Biochemist: The target is an HTH LytTR-type domain-containing protein from Eubacteriales: MTQTSISRRKNTVFFRKDGRIILLDIHDIIYIEHHSRTIFLHTVRGVFLIPYMTLCAIHERLGNDFLCQCHKSYLVNPIYVEQFIRSRNVIILKNYFGNVSVGRHYRKSFLENMHYN

The starting binder is a nanobody, numbered sequentially: QVQLAETGGGLVQPGGARTLSCAASESIESMLLVGWYRQAPGKPRELVAEIYGSGYLRYGDSLKGRFTISRDNAANTVNLQMNNLAPEDTALYYCNAFVSVGGKFYLYWGQGTQVTVSS

Co-folded model of the target and the binder:
Amino acid sequence: MTQTSISRRKNTVFFRKDGRIILLDIHDIIYIEHHSRTIFLHTVRGVFLIPYMTLCAIHERLGNDFLCQCHKSYLVNPIYVEQFIRSRNVIILKNYFGNVSVGRHYRKSFLENMHYN
Amino acid sequence: QVQLAETGGGLVQPGGARTLSCAASESIESMLLVGWYRQAPGKPRELVAEIYGSGYLRYGDSLKGRFTISRDNAANTVNLQMNNLAPEDTALYYCNAFVSVGGKFYLYWGQGTQVTVSS
């Protein structure tokens, strides 16, 4: 039986699986995806899975100072956003890390949280 | 408001070296990401190097071996050491910084410093 948990202290994220601890930095987290009752933590070091956790719960645990919700199922780290394609409601991520959808109901708040001066 | 000021540009001989410095009006330790970019006339702006708040470094594809980015917390600067400069490195060099305040995210740019490598 797999025991998996995640917590944060300052900029360090503690990912615990079966008695082992992996230290991640918040700046290595690219985006977080929720589907099938599982959190998929997409990082520069790979994908880490957390079963039976909601998007809301992980957002509260990790904080809102580096993650922005852009979809009911996605949180994105804005430092990895390369481009937003308005006609498709899609975020293109840096360095071929993929694409993340922007939900219709999240588009306005997501854009209002992003300030390019 | 974060203000960024680049210094260290100028005229350089081929094969020469130069260090650019990006001074910030706020603590760079609190920034999510600080980067150096360059733009030559008629070309798109391109990434040179960036340093994440964690200390993780990323370099543009062709620049990794010649350029080094580093953070000086005491001086509150992010520095770009450039070695073995060639005429194709001639460009306006900009720094930028990404910060979070109250759940909102801000990207600031400096005005740039010119590096010119004589042909």
């Amino acid at each position: 039986m797999t025991q998996t948990s995640i917590s944060r202290r300052k900029n360090t994220v503690f990912f615990r699986k079966d008695g082992r601890i992996i230290l991640l930095d918040i700046h290595d987290i690219i985006y977080i995806e929720h589907h099938s009752r599982t959190i998929f933590l997409h990082t520069v070091r790979g994908v880490f899975l957390i079963p039976y956790m909601t998007l809301c719960a992980i957002h509260e645990r990790l904080g809102n100072d580096f993650l922005c919700q852009c979809h009911k199922s996605y949180l994105v780290n804005p430092i990895y956003v390369e481009q937003f394609i308005r006609s498709r409601n899609v975020i293109i991520l840096k360095n071929y890390f993929g694409n993340v959808s922007v939900g219709r109901h999240y588009r306005k708040s997501f854009l209002e949280n992003m300030h390019y001066n | 408001q974060v203000q960024l000021a680049e210094t260290g540009g100028g005229l350089v001989q081929p094969g020469g070296a130069r260090t650019l410095s990006c001074a910030a009006s706020e603590s760079i330790e609190s920034m999510l990401l600080v980067g150096w970019y360059r733009q030559a006339p008629g070309k798109p702006r391109e990434l040179v190097a960036e340093i994440y708040g964690s200390g993780y470094l990323r370099y543009g594809d062709s620049l990794k071996g010649r350029f080094t980015i580093s953070r000086d917390n005491a001086a509150n600067t992010v520095n770009l050491q450039m070695n073995n400069l060639a005429p194709e490195d001639t460009a306006l060099y900009y720094c930028n910084a990404f910060v979070s305040v109250g759940g909102k995210f801000y990207l600031y740019w400096g005005q740039g410093t010119q590096v010119t490598v004589s042909s």

How does it sit?

Structural biologist: Every structure and binding effect here is inferred by computation, not observed. The binder's CDR3 forms backbone hydrogen bonds along the target's Asn113 to Asn117 stretch. CDR1 and CDR2 cover target His27, Ile79 and Tyr80, and binder Glu50 makes a salt bridge with target Lys94.

Biochemist: Binder Phe105, in CDR3, rests against target Asp65, Phe66, Pro78 and Met114. What would you expect from Phe105Asn?

Structural biologist: Expect much weaker binding, with no reliable pose. A small polar amide probably cannot fill that largely hydrophobic site.

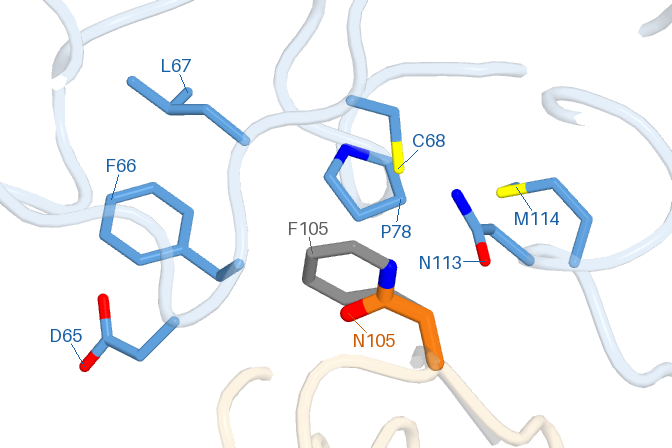
Phe105Asn near target Phe66, Pro78 and Met114, with the old side chain gray, the new one orange and target residues blue. Here and below, any dashes link polar atoms that lie close in one sampled model; the text counts only contacts that most of the models share.

Biochemist: Binder Gly103 grazes target Asn64 and Asn113. Would Gly103Phe/Phe105Leu hold on more firmly?

Structural biologist: No, far less firmly in the prediction, and its placement is uncertain. Lost glycine flexibility or the missing ring at 105 could be responsible.

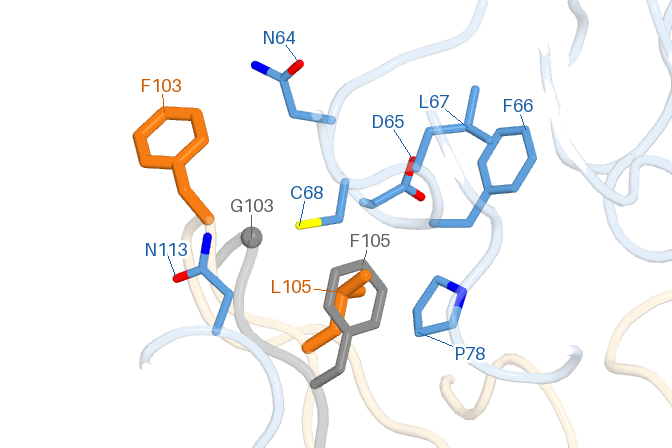
Gly103Phe/Phe105Leu near target Asn64, Phe66 and Pro78.

Biochemist: In CDR2, Ser54 contacts target Asp25 and His27, with a backbone hydrogen bond to the latter. Tell me whether Ser54Lys affects binding.

Structural biologist: It seems to: predicted binding improves. Lysine keeps only the Asp25 contact, while binder Leu32 gains a backbone hydrogen bond to His27. Positive charge may suit this acidic neighborhood, though no salt bridge appears. This becomes the parent sequence, on which further designs build.

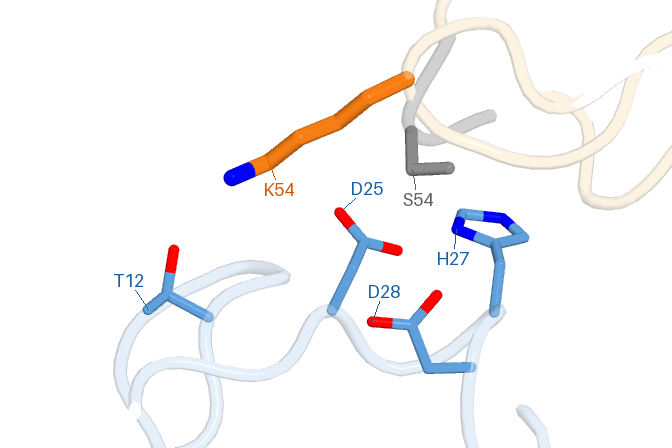
Ser54Lys near target Asp25, His27 and Asp28.

Biochemist: CDR3's Lys104 lies against target His115. Does Lys104Ser improve affinity?

Structural biologist: No, predicted affinity drops sharply, and no dependable pose emerges. Serine may be too short to support that contact.

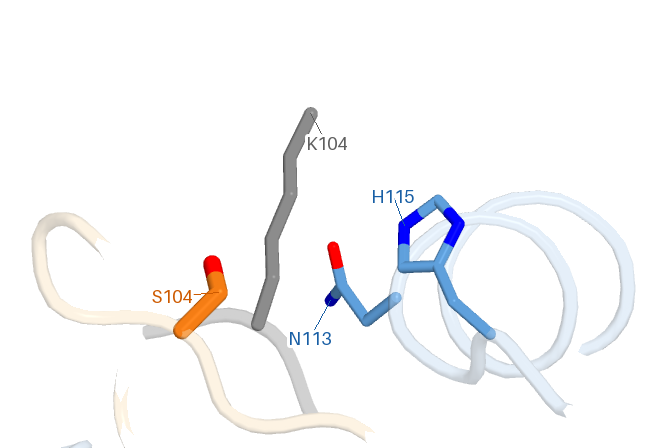
Lys104Ser laid onto the parent's pose, near target Asn113 and His115.

Biochemist: Binder Tyr52 covers target Ile79 and Tyr80 and hydrogen-bonds to Lys94, while Phe105 now also reaches target Leu67 and Cys68. Is Tyr52Asp/Phe105Ile predicted to bind more strongly?

Structural biologist: No, far more weakly, without a convincing pose. Two aromatic rings leave hydrophobic surfaces together, so either loss could explain it.

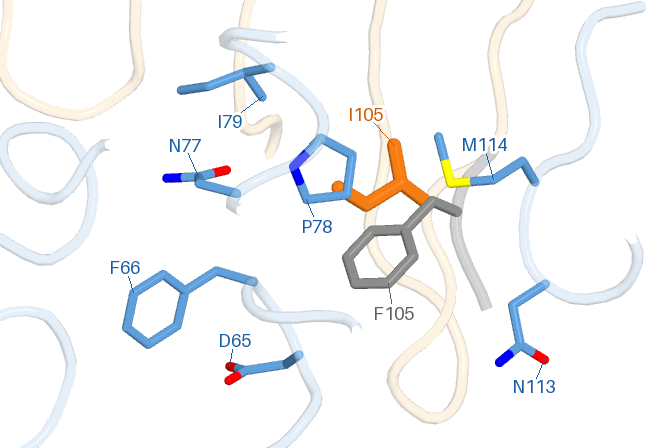
Phe105Ile laid onto the parent's pose, near target Phe66, Pro78 and Met114.

Biochemist: Lys104Thr/Phe105Asn changes the binder's neighboring contacts with target His115 and the Phe66 site. Is it a poorer binder than the parent sequence?

Structural biologist: Yes, a much poorer one by prediction, with no trustworthy placement. Asn105 was already damaging alone, so this says little about threonine.

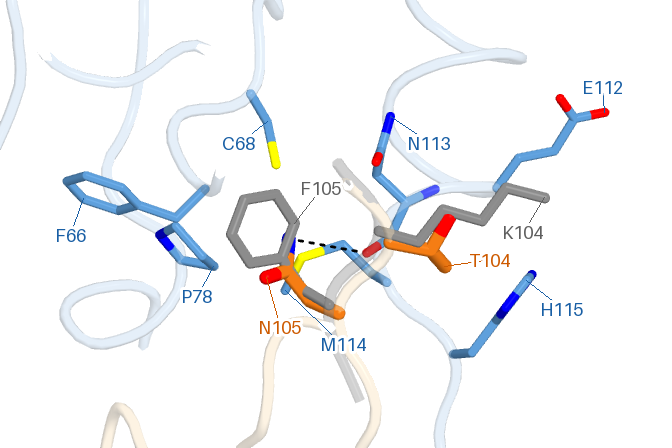
Lys104Thr/Phe105Asn near target Phe66, Met114 and His115.

Biochemist: What would you expect from Phe105Tyr, which keeps a ring for that same site?

Structural biologist: Expect much weaker binding, again with an unresolved pose. The site may lack room or a partner for the hydroxyl, so being aromatic seems insufficient.

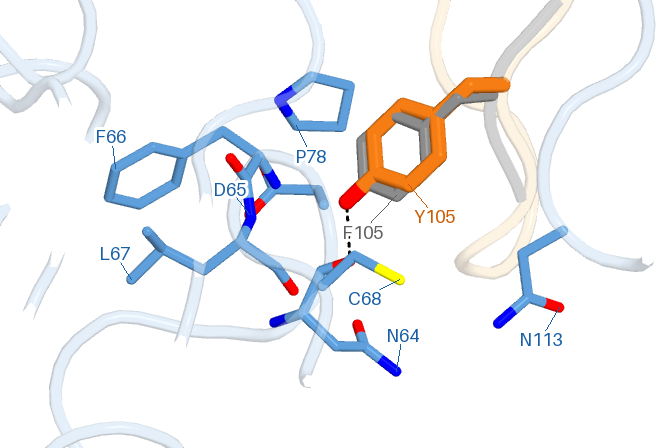
Phe105Tyr near target Asp65, Phe66 and Pro78.

Biochemist: Binder Lys54 touches target Asp25, and Ser100 in CDR3 hydrogen-bonds to target Asp65's backbone. Would Lys54Asn/Ser100Leu hold on more firmly?

Structural biologist: No, far less firmly in the model. Asn54 adds contact with target His27 and a hydrogen bond to Asp28, but Leu100 merely leans on Asp65. Losing the serine's bond or the lysine's charge may outweigh those gains.

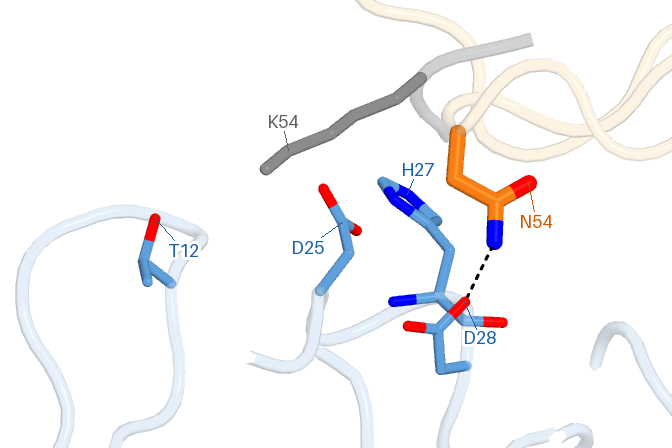
Lys54Asn near target Asp25, His27 and Asp28.

Biochemist: In CDR1, Leu32 contacts target Ile79 and bonds to His27, which CDR2's Gly53 skims. Tell me whether Leu32Ser/Gly53Thr affects binding.

Structural biologist: It seems to: predicted binding weakens. Both new residues make only glancing contacts, and binder Ser100 loses its packing against target Asp65. Serine may offer too little, or threonine may constrain CDR2.

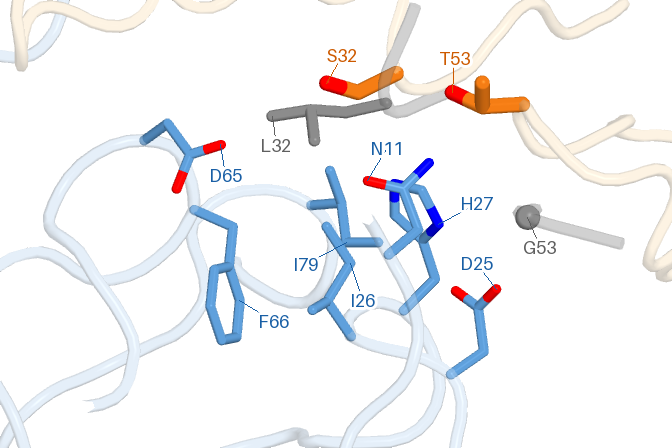
Leu32Ser/Gly53Thr near target Asn11, His27 and Ile79.

Biochemist: Ser100Lys/Lys104Ser alters the binder's contacts with target Asp65 and His115. Does affinity improve?

Structural biologist: No, computed affinity falls steeply, and the pose is unreliable. Ser104 was already costly alone, and a lysine at 100 doesn't rescue it.

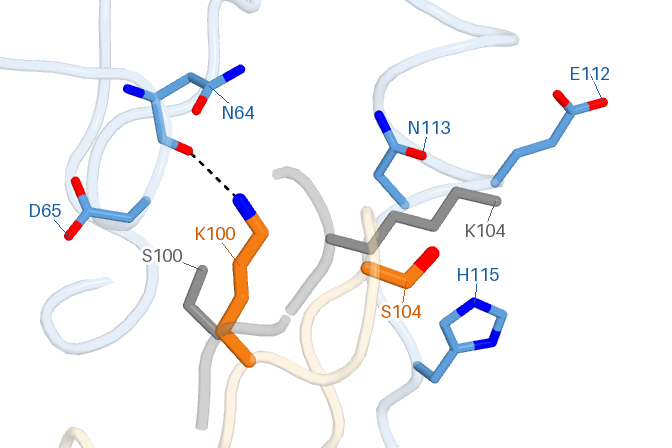
Ser100Lys/Lys104Ser near target Asp65, Asn113 and His115.

Biochemist: CDR2's Tyr56 only brushes target Asn95. Is Tyr56Gln predicted to bind more strongly?

Structural biologist: No, it appears comparable. Glutamine just reaches target His27 and Asp28, so one marginal contact seems to replace another. Binder Leu107 gains a backbone hydrogen bond to target Asn117, while Leu32 loses its bond to His27. The parent sequence stays.

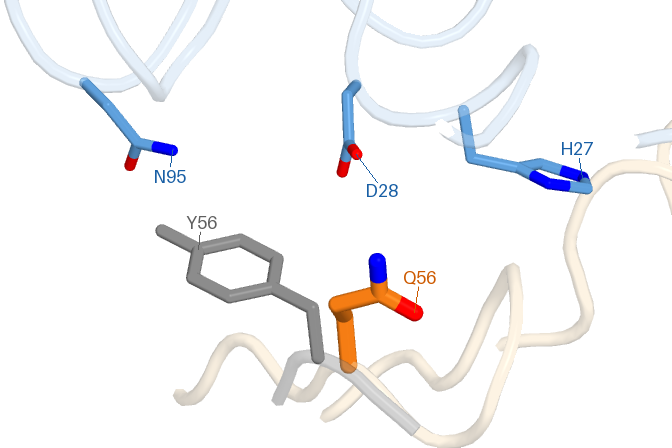
Tyr56Gln near target His27, Asp28 and Asn95.

Biochemist: Leu32Asn/Lys104Gln replaces binder residues touching target His27, Ile79 and His115. Is it a poorer binder than the parent sequence?

Structural biologist: No, it is predicted to be better. Asn32 trades its old contacts for a hydrogen bond to target Asp65's backbone, and Gln104 hydrogen-bonds to target Asn113 and His115. Glutamine keeps much of lysine's reach, which serine lacked. Either amide could account for the gain, and both enter the parent sequence.

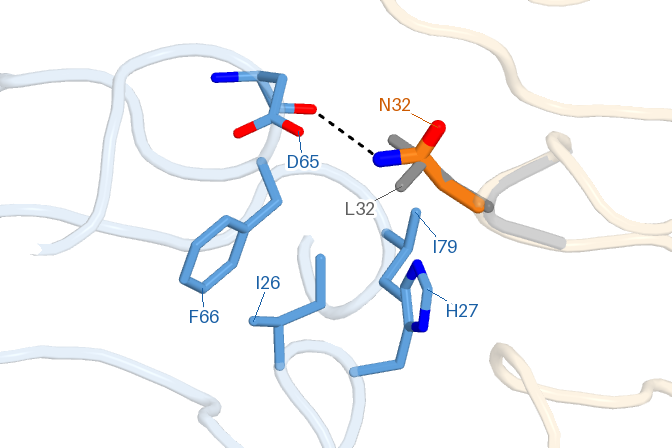
Leu32Asn near target His27, Asp65 and Ile79.

Biochemist: Binder Tyr56 now rests on target Val44 and hydrogen-bonds to Asn95. What would you expect from Tyr56Phe?

Structural biologist: Expect roughly unchanged binding. Phenylalanine loses the bond and only skims target Val44 and Tyr80, suggesting those tyrosine contacts contribute little. It isn't kept.

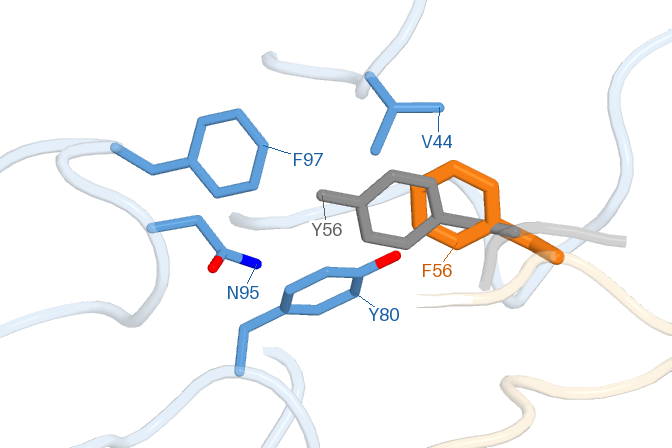
Tyr56Phe near target Val44, Tyr80 and Asn95.

Biochemist: Would Gly103Leu, where the binder lightly touches target Asn64 and Asn113, give a firmer hold?

Structural biologist: No, a looser one is predicted, although leucine settles against Asn64 and binder Gln104 gains packing on target His115. The contacts don't explain it; perhaps the loop needs glycine's backbone freedom.

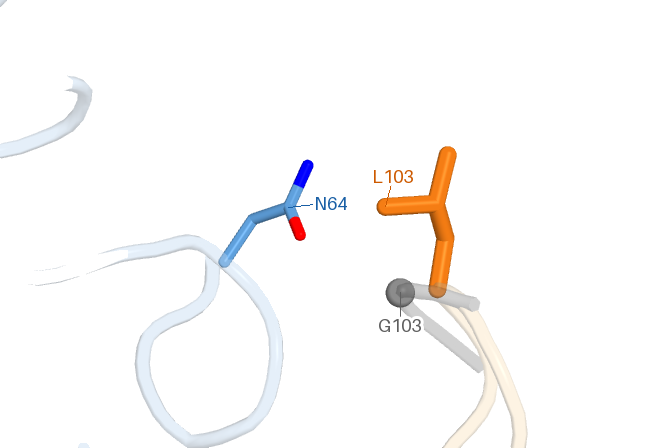
Gly103Leu near target Asn64.

Biochemist: Binder Tyr52 covers target Ile79 and Tyr80, and Ser100 bonds to target Asp65. Tell me whether Tyr52Val/Ser100Ile affects binding.

Structural biologist: It seems to: modelled binding weakens. Valine hardly reaches the tyrosine's partners, and isoleucine gives up the bond for contact with target Phe66. Binder Asn32 switches its hydrogen bond to target His27, and Arg58 loses its bond to target Asn95. Either substitution could have unsettled the interface.

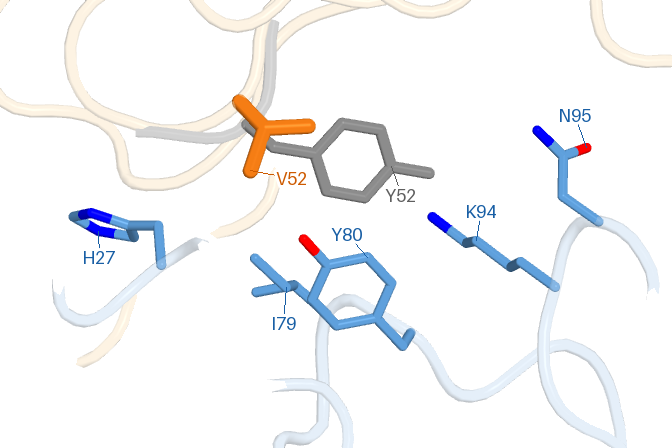
Tyr52Val near target His27, Ile79 and Tyr80.

Biochemist: Tyr56 meets target Val44 and Asn95, and CDR3's Phe98 lies on target Pro78 and Ile79. Does Tyr56Gln/Phe98Met improve affinity?

Structural biologist: Yes, predicted affinity improves, and both are kept. Gln56 retains Val44 and hydrogen-bonds to target Tyr80. Met98 keeps the ring's partners and adds target Tyr116, perhaps because its flexible chain fits better. Gln56 alone was neutral, but in an earlier parent, so the credit remains uncertain.

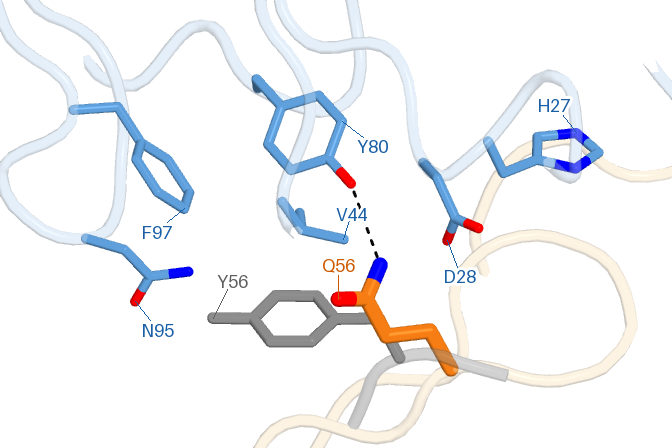
Tyr56Gln near target Val44, Tyr80 and Asn95.

Biochemist: Which design is best overall?

Structural biologist: That one, carrying Leu32Asn/Ser54Lys/Tyr56Gln/Phe98Met/Lys104Gln. It is predicted to bind far better than the start, with a confidently modelled interface: QVQLAETGGGLVQPGGARTLSCAASESIESMNLVGWYRQAPGKPRELVAEIYGKGQLRYGDSLKGRFTISRDNAANTVNLQMNNLAPEDTALYYCNAMVSVGGQFYLYWGQGTQVTVSS

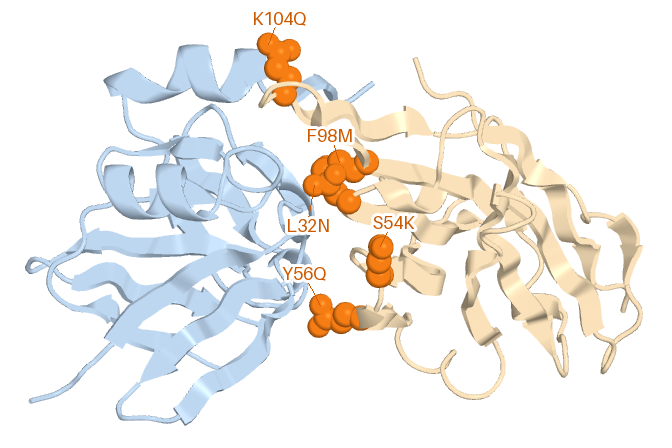
The final complex, with the target pale blue, the binder pale orange and side chains differing from the start as orange spheres.

Biochemist: What does this target want from a binder?

Structural biologist: The predictions favor phenylalanine at binder position 105, against target Phe66, Pro78 and Met114, with CDR3's backbone bonded to Asn113 and His115. They favor hydrophobic cover over target Ile79 from Leu33, Tyr52 and Met98. Around that core, the best design uses hydrogen bonds: Asn32 and Ser100 to target Asp65's backbone, Gln56 to Tyr80, and a long polar residue at 104 to His115. Lys54 helped, though it makes no clear final contact. Binder Glu50 and Arg58 meet target Lys94 and Asn95, but neither was varied.

The predictions argue against replacing Phe105, even with tyrosine, shortening 104 or adding bulk at Gly103. Larger residues at 100 and smaller ones at 52 also look unfavorable, though they appeared only in paired substitutions.